The target was a flavin reductase from Micromonosporaceae.

Target sequence: MTEGTEHLPARPSWDCRVCAQPWPCPPARETLGRGHNRMDLAVKMWDYLEEAARDMPQVPAPELFDRFLRWTQ

Starting nanobody (VHH), numbered sequentially along the chain: QWQLVESGGGLVQAGGSLRLSCTASGFILSDFYNGWYRQTAGNEREWVAFILKSGITFVADSVKGRFTISRDNAKNTVYLQMNSLKPEDTAVYYCATTGLSRGRNVEYWGQGTPVTVSS

Predicted structure:
Amino acid sequence: MTEGTEHLPARPSWDCRVCAQPWPCPPARETLGRGHNRMDLAVKMWDYLEEAARDMPQVPAPELFDRFLRWTQ
Amino acid sequence: QWQLVESGGGLVQAGGSLRLSCTASGFILSDFYNGWYRQTAGNEREWVAFILKSGITFVADSVKGRFTISRDNAKNTVYLQMNSLKPEDTAVYYCATTGLSRGRNVEYWGQGTPVTVSS
């Protein structure tokens, strides 16, 4: 149940493999937030942003910041 | 002892330029995510520019085309080049780094360097 239902990003689109919404989707955000304190979550999301920026160079910087980092505050 | 030391702020006329510097001691900047934030009185800090470990840069829409972030790894220093300054750029500018150090996630902040842009 966990592996096939876990909301993880597909590459290079960064759409959620389960619900097809832009990742991190609401379920992914809940799972990430539950599993990490604020600092650990922030660093983890910076690491994801590093990867996403390579895959999506066309996406504006404020949009990527809001998508990956702002919600972790 | 880990430190970030900012410099380069001051008073400048609108349309002018400044270059802010942020030098790290005690850790290697390129192992971390580095960025500049700014804060006006009564408001939360807002991000201005980031540089990823890979060197990919992000700049906020409000300063796009005017501000550039860069990093000199040999000097362990990150820069914010600010061109075409406007009165609304008046703020205290902070350098920050975030990342994993010795198994712990850490966040380092500089002391802040004031920038005043007069009309």
């Amino acid at each position: 149940m966990t592996e096939g239902t876990e909301h993880l990003p597909a590459r290079p689109s960064w759409d959620c493999r389960v619900c097809a919404q832009p990742w991190p989707c609401p379920p992914a955000r809940e799972t990430l937030g539950r599993g990490h304190n604020r600092m650990d979550l922030a660093v983890k999301m910076w690491d994801y942003l590093e990867e996403a920026a390579r895959d999506m160079p066309q996406v504006p910087a404020p949009e990527l910041f809001d998508r990956f980092l702002r919600w972790t505050q | 002892q880990w430190q970030l030391v900012e410099s380069g702020g001051g008073l400048v006329q609108a349309g002018g330029s400044l270059r802010l510097s942020c030098t790290a001691s005690g850790f290697i900047l390129s192992d971390f995510y580095n960025g500049w934030y700014r804060q006006t009185a009564g408001n939360e800090r807002e991000w201005v520019a980031f540089i990823l470990k890979s060197g990919i840069t992000f700049v906020a829409d409000s300063v796009k085309g005017r501000f550039t972030i860069s990093r000199d790894n040999a000097k362990n220093t990150v820069y914010l080049q600010m061109n075409s300054l406007k009165p609304e750029d008046t703020a205290v500018y902070y350098c920050a780094t975030t990342g994993l150090s010795r198994g712990r996630n850490v966040e380092y902040w500089g002391q802040g360097t004031p920038v005043t842009v007069s009309s």

All structures and outcomes described here were predicted by computation, and none was measured in an experiment.

The first step was Val59→Leu in CDR2 of the binder, where the valine made only glancing contact with target Ala61 and Pro62. The mutation was predicted to be tolerated, with no appreciable change, and the starting design remained the parent, the best design so far and the basis for the next mutation. Leucine grazed the same residues, so its extra carbon apparently added little to the interface.

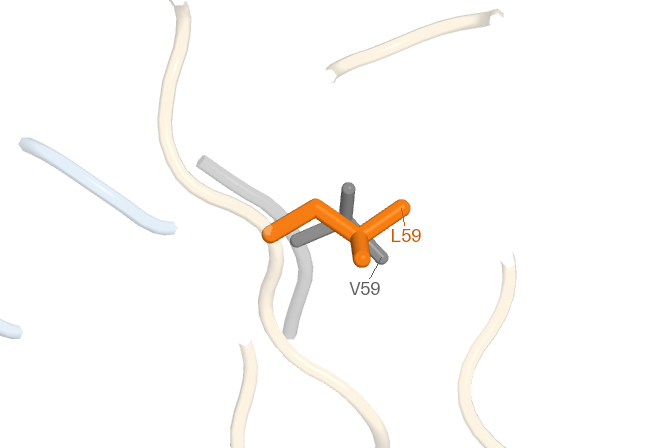
Val59→Leu is shown with the old side chain in gray and the new one in orange; target residues, blue in the close-ups, are too distant to appear here. Only one of the repeated predictions is pictured each time, with dashes for its possible hydrogen bonds; the text counts only contacts that most of the models share.

Ile56→Val shortened a CDR2 side chain that lightly brushed target Ala53 and Arg54. The predicted effect was neutral, and the parent was kept. Valine had no consistent contact with the target, which suggests that the marginal contact made by isoleucine was worth little in this design.

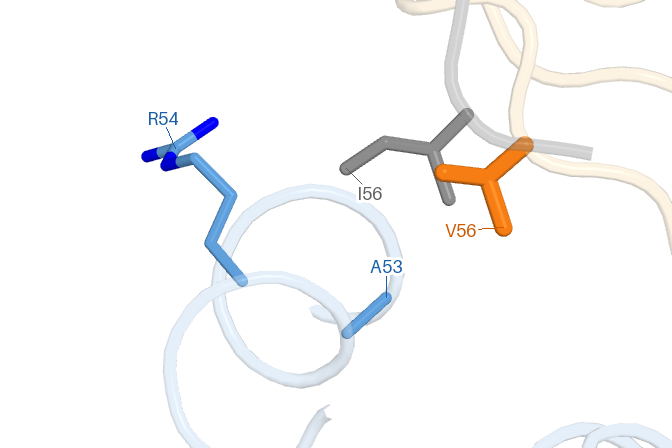
Ile56→Val is shown beside target Ala53 and Arg54.

In CDR3, Leu100→Phe replaced a residue that had no lasting contact with the target. The variant was expected to bind about as well as the parent and was not carried forward. Phenylalanine did not engage the target either, and a larger hydrophobic surface presumably offered nothing without a partner to bury it against.

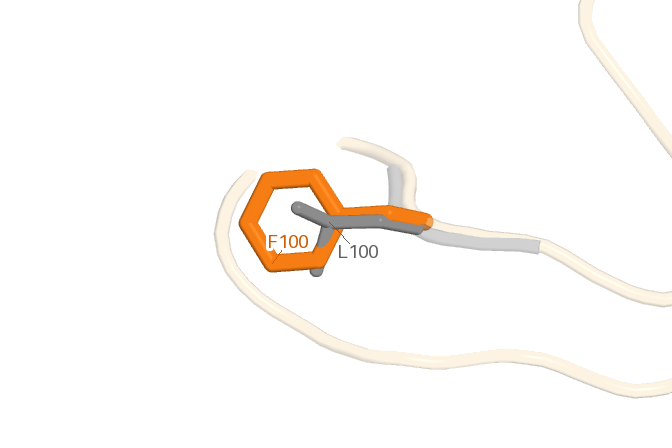
Leu100→Phe is shown with no target residue near enough to be drawn.

Gly99→Val added a branched side chain at the neighboring CDR3 position, where glycine just reached target Val43. This mutation was predicted to be damaging, and glycine was retained. The variant could not be placed reliably on the target, so its contacts were unknown. Valine may have crowded the interface or disfavored a loop conformation open to glycine, whose backbone is unusually flexible.

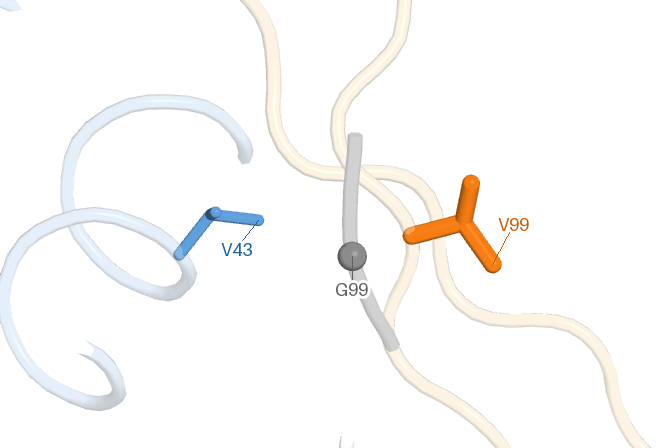
Gly99→Val is shown near target Val43, with the variant superimposed on the parent's pose.

The next step, Tyr33→Asn, altered a CDR1 residue that lay against target Trp46 and Glu50 and formed a hydrogen bond with target Asp47. The predicted effect was strongly negative, and the parent stood. No dependable binding geometry emerged for the variant. Asparagine can form hydrogen bonds, but it is much shorter than tyrosine and has no ring, so it probably could neither cover Trp46 nor reach Asp47.

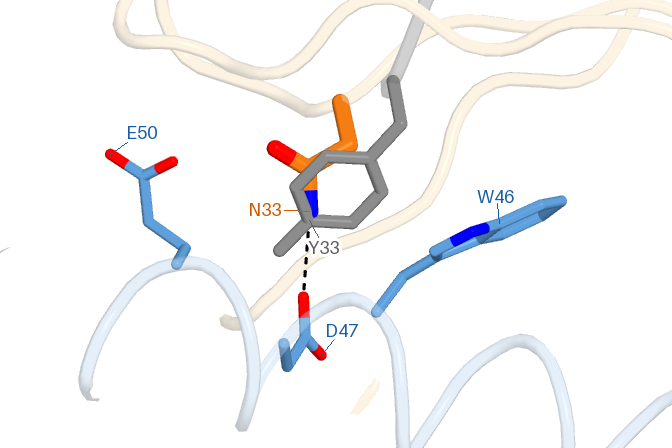
Tyr33→Asn is shown with target Trp46, Asp47 and Glu50.

Asn105→Ser changed a CDR3 residue that contacted target Met39, Asp40 and Val43 and was hydrogen-bonded to Asp40. The mutation was predicted to be advantageous, and this variant became the parent. Serine kept the hydrogen bond and the contacts with Met39 and Asp40, while binder Leu100 took over the packing against Val43. A smaller polar side chain may have satisfied the aspartate while letting the loop settle more comfortably against the target helix.

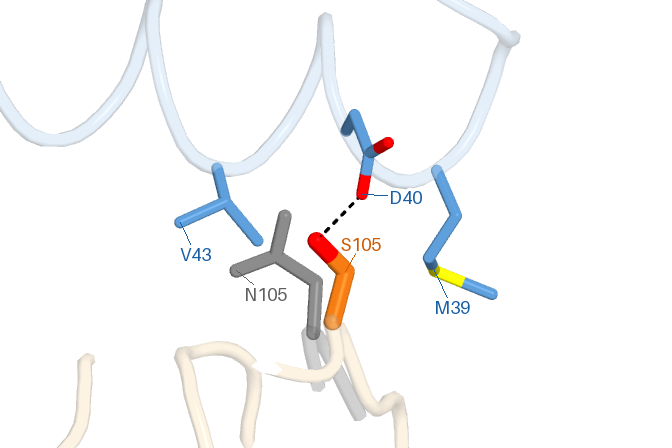
Asn105→Ser is shown alongside target Met39, Asp40 and Val43.

On this new parent, Leu52→Tyr replaced a CDR2 leucine that rested against target Trp46 and Glu50. The variant was expected to be a much weaker binder and was set aside. Its position on the target was too uncertain for contacts to be assigned. A plausible explanation is that a long, rigid side chain ending in a hydroxyl fitted poorly in a space suited to a compact, nonpolar one.

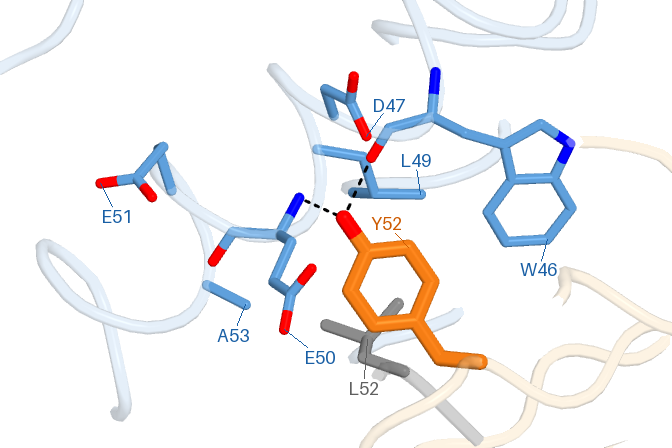
Leu52→Tyr is shown among target residues including Trp46, Leu49, Glu50 and Ala53.

Leu52→Phe put an aromatic ring without a hydroxyl in place of the same leucine, next to target Trp46 and Glu50. The predicted effect was negative, though less severe than with tyrosine, and leucine stayed. Phenylalanine preserved those contacts and also reached target Leu49. Around target Glu50, however, the hydrogen bond from the backbone of binder Lys53 was lost, while one from binder Tyr33 appeared. The ring seemed to disturb the fit of CDR2 around the glutamate, at a cost that the added contacts did not repay.

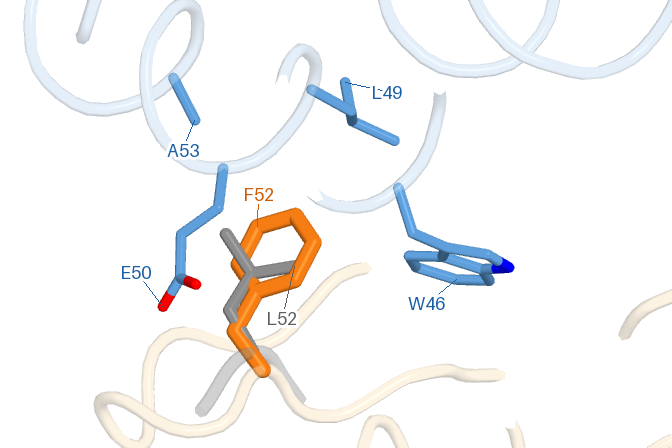
Leu52→Phe is shown with target Trp46, Leu49, Glu50 and Ala53.

Further along CDR2, Phe58→Leu removed a ring that, in the current parent, packed against target Ala61 and Leu64. This variant was expected to be a stronger binder and was adopted, so the parent now carried Asn105→Ser + Phe58→Leu. Leucine stayed in contact with Ala61 and met target Leu49 in place of Leu64. Elsewhere, binder Ile56 came to rest on target Ala53, and binder Leu100 drew back from target Val43. The smaller, more adaptable side chain probably let CDR2 sit closer to this hydrophobic patch.

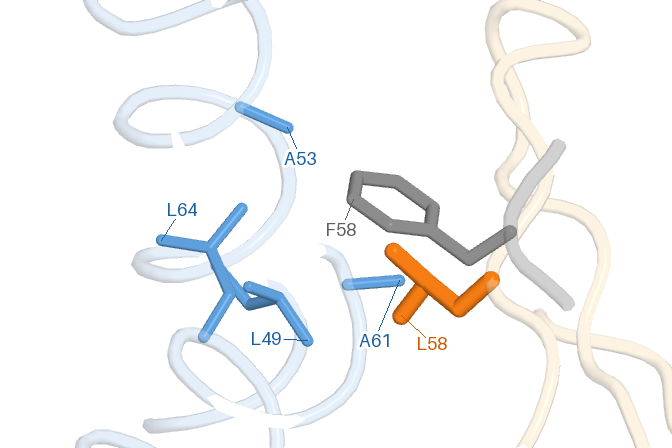
Phe58→Leu is shown facing target Leu49, Ala53, Ala61 and Leu64.

Ser54→Phe changed a CDR2 serine that formed hydrogen bonds to target Glu50 through both its backbone and its hydroxyl. The mutation was predicted to be damaging and was not kept. The backbone bond survived, the ring lay against Glu50, and binder Tyr33 gained a hydrogen bond to that residue, but the bond from the serine side chain was gone. Nonpolar contact was likely a poor substitute for a well-placed donor beside a charged carboxylate.

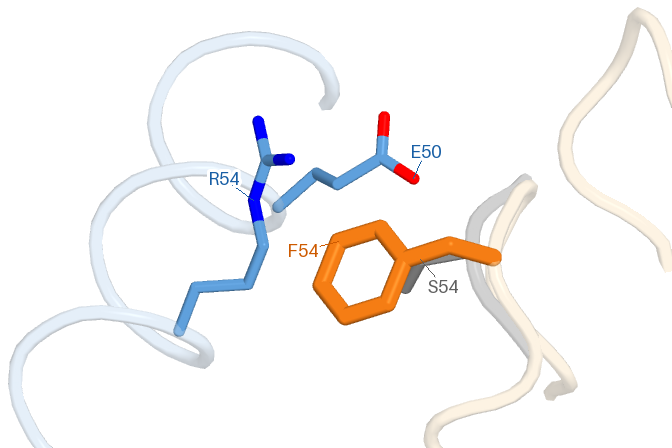
Ser54→Phe is shown next to target Glu50 and Arg54.

Leu52→His introduced a small polar ring where the binder's leucine contacted target Trp46 and Glu50. The predicted effect was markedly negative, leaving the parent unchanged. No trustworthy arrangement of the complex was obtained. Histidine is smaller than phenylalanine, so bulk alone did not account for the results at this position. Every ring tried was unfavorable and the polar ones were the worst, suggesting that the site called for both the shape and the hydrophobicity of leucine.

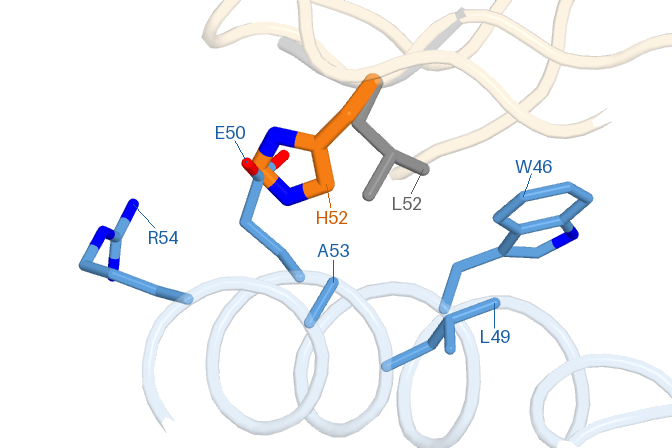
Leu52→His is overlaid on the parent's pose, with target Trp46, Leu49, Glu50, Ala53 and Arg54 drawn.

Tyr33→Phe deleted only the hydroxyl from the CDR1 tyrosine, which in this parent contacted target Trp46, Asp47 and Glu50 and was hydrogen-bonded to Asp47. A weaker binder was expected, and tyrosine was retained. Phenylalanine maintained the packing but could not form the hydrogen bond, and renewed contact between binder Leu100 and target Val43 did not make up the difference. Together with the larger loss for asparagine, this implied that the ring and the hydroxyl each contributed.

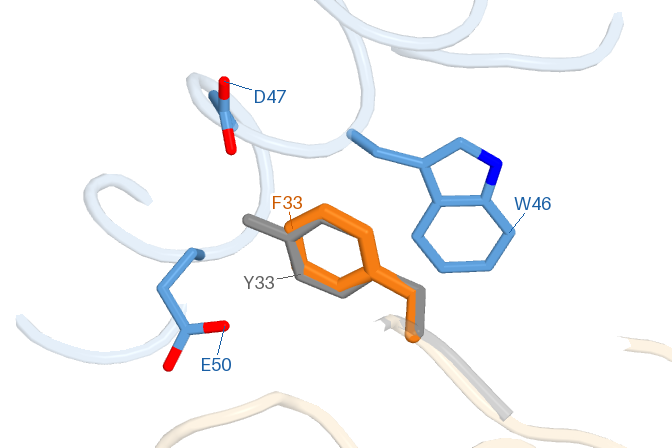
Tyr33→Phe is shown against target Trp46, Asp47 and Glu50.

Thr98→Leu enlarged a CDR3 residue that sat against target Trp46. The predicted effect was negative, and the mutation was dropped. Leucine still contacted Trp46 and extended to target Ala42 and Val43, while binder Ser105 lost the contact with Val43 that it made in this parent. The longer side chain may have wedged part of CDR3 away from the helix, so that touching more of the target did not mean fitting it better.

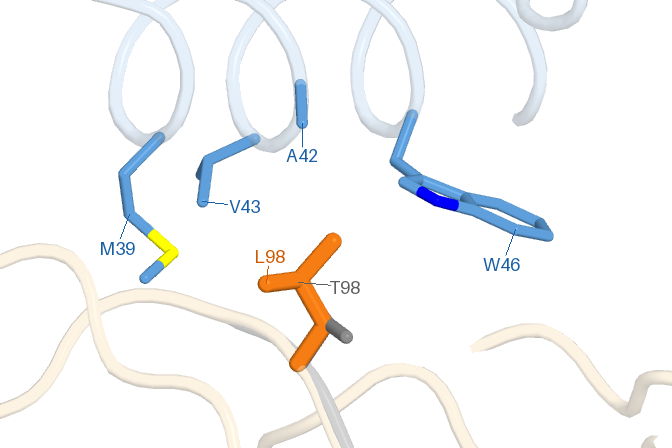
Thr98→Leu is shown with target Met39, Ala42, Val43 and Trp46.

Leu100→Thr placed a smaller, more polar residue at a CDR3 position where leucine now only skimmed target Val43. The predicted effect was positive, and the mutation joined Asn105→Ser + Phe58→Leu in the parent. Threonine made the same faint contact, so the contacts did not explain the gain. Since phenylalanine had made no difference here, one possibility is that this peripheral position had no use for a large hydrophobic group and that threonine better suited the loop or its exposure to solvent.

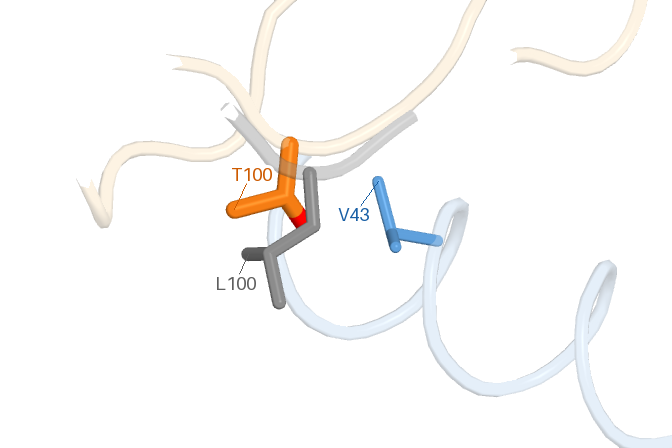
Leu100→Thr is shown beside target Val43.

Phe50→Tyr added a hydroxyl to a CDR2 ring that was packed against target Trp46 and Phe65. The variant was expected to be a weaker binder, and the parent kept its phenylalanine. Tyrosine contacted the same residues, leaving no obvious cause for the loss. Its hydroxyl may have been buried among nonpolar side chains, shedding water without finding a hydrogen-bond partner in return.

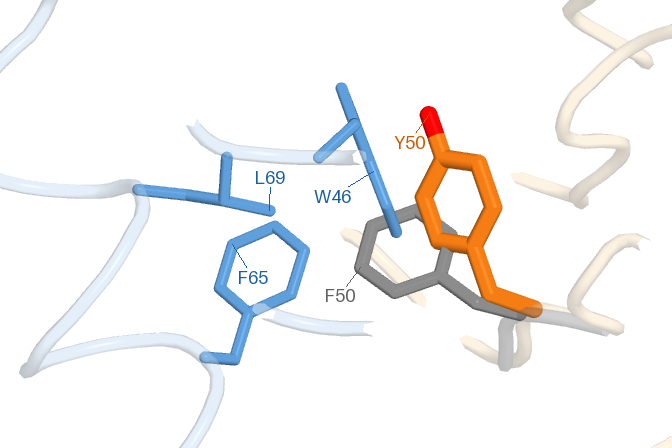
Phe50→Tyr is shown with target Trp46, Phe65 and Leu69.

Thr98→Leu was then applied to the parent containing Thr100, in which binder Thr98 still lay against target Trp46. In this background the mutation was predicted to be severely damaging, and it was not carried forward. Leucine again contacted target Ala42, Val43 and Trp46. A loss in both backgrounds supported the inference that there was little room here for a longer side chain, although the contacts did not reveal why the penalty was greater this time.

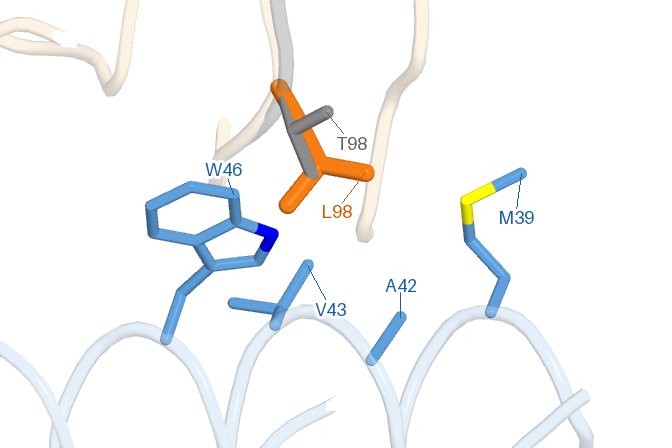
Thr98→Leu is shown in the Thr100 background, near target Met39, Ala42, Val43 and Trp46.

The best design of the series carried Phe58→Leu + Leu100→Thr + Asn105→Ser. It was expected to be a much stronger binder than the starting nanobody, and its interface was predicted with moderate confidence.

Final sequence: QWQLVESGGGLVQAGGSLRLSCTASGFILSDFYNGWYRQTAGNEREWVAFILKSGITLVADSVKGRFTISRDNAKNTVYLQMNSLKPEDTAVYYCATTGTSRGRSVEYWGQGTPVTVSS

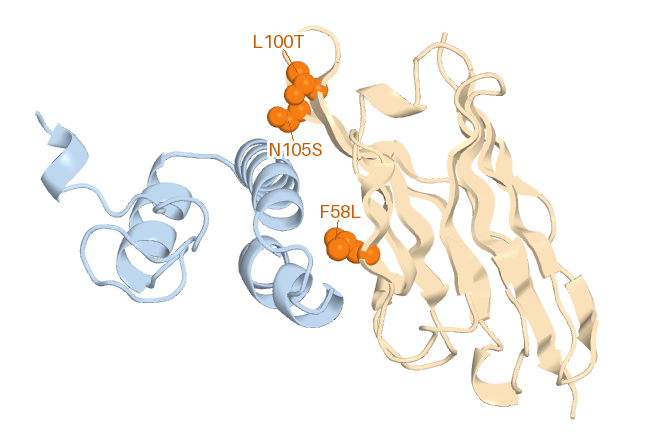
The whole final complex is shown with the target in pale blue, the binder in pale orange and the side chains that differ from the start as orange spheres.

Overall, the predictions favored a binder that fitted closely around target Trp46 and offered hydrogen-bond donors to the acidic residues on this helical surface. Binder Tyr33, Phe50, Leu52 and Thr98 surrounded the tryptophan. Position 33 did best with a ring bearing a hydroxyl for target Asp47, position 50 with a nonpolar ring, position 52 with an aliphatic side chain and position 98 with a short one. Target Glu50 was held by the backbones of binder Lys53 and Ser54 and by the Ser54 hydroxyl, while target Asp40 was better served by serine than by asparagine at binder position 105. Leucine was preferred to phenylalanine at binder position 58, against target Leu49 and Ala61.

Other contacts in the final model were not probed by mutation: binder Trp47 covered target Ala61, Pro62 and Phe65, binder Asp61 touched target Pro62, and binder Glu107 lay against target Met39 and formed a salt bridge with target Arg38. At the margins, binder positions 56 and 59 tolerated conservative changes in the starting design, and threonine was favored at position 100. The predictions argued against rings at binder positions 52 and 54, added bulk at 98 and 99, a hydroxyl at 50, and loss of the ring or hydroxyl at 33. They favored compact side chains that preserved the aromatic core and its neighboring hydrogen bonds over larger ones that merely reached more of the target.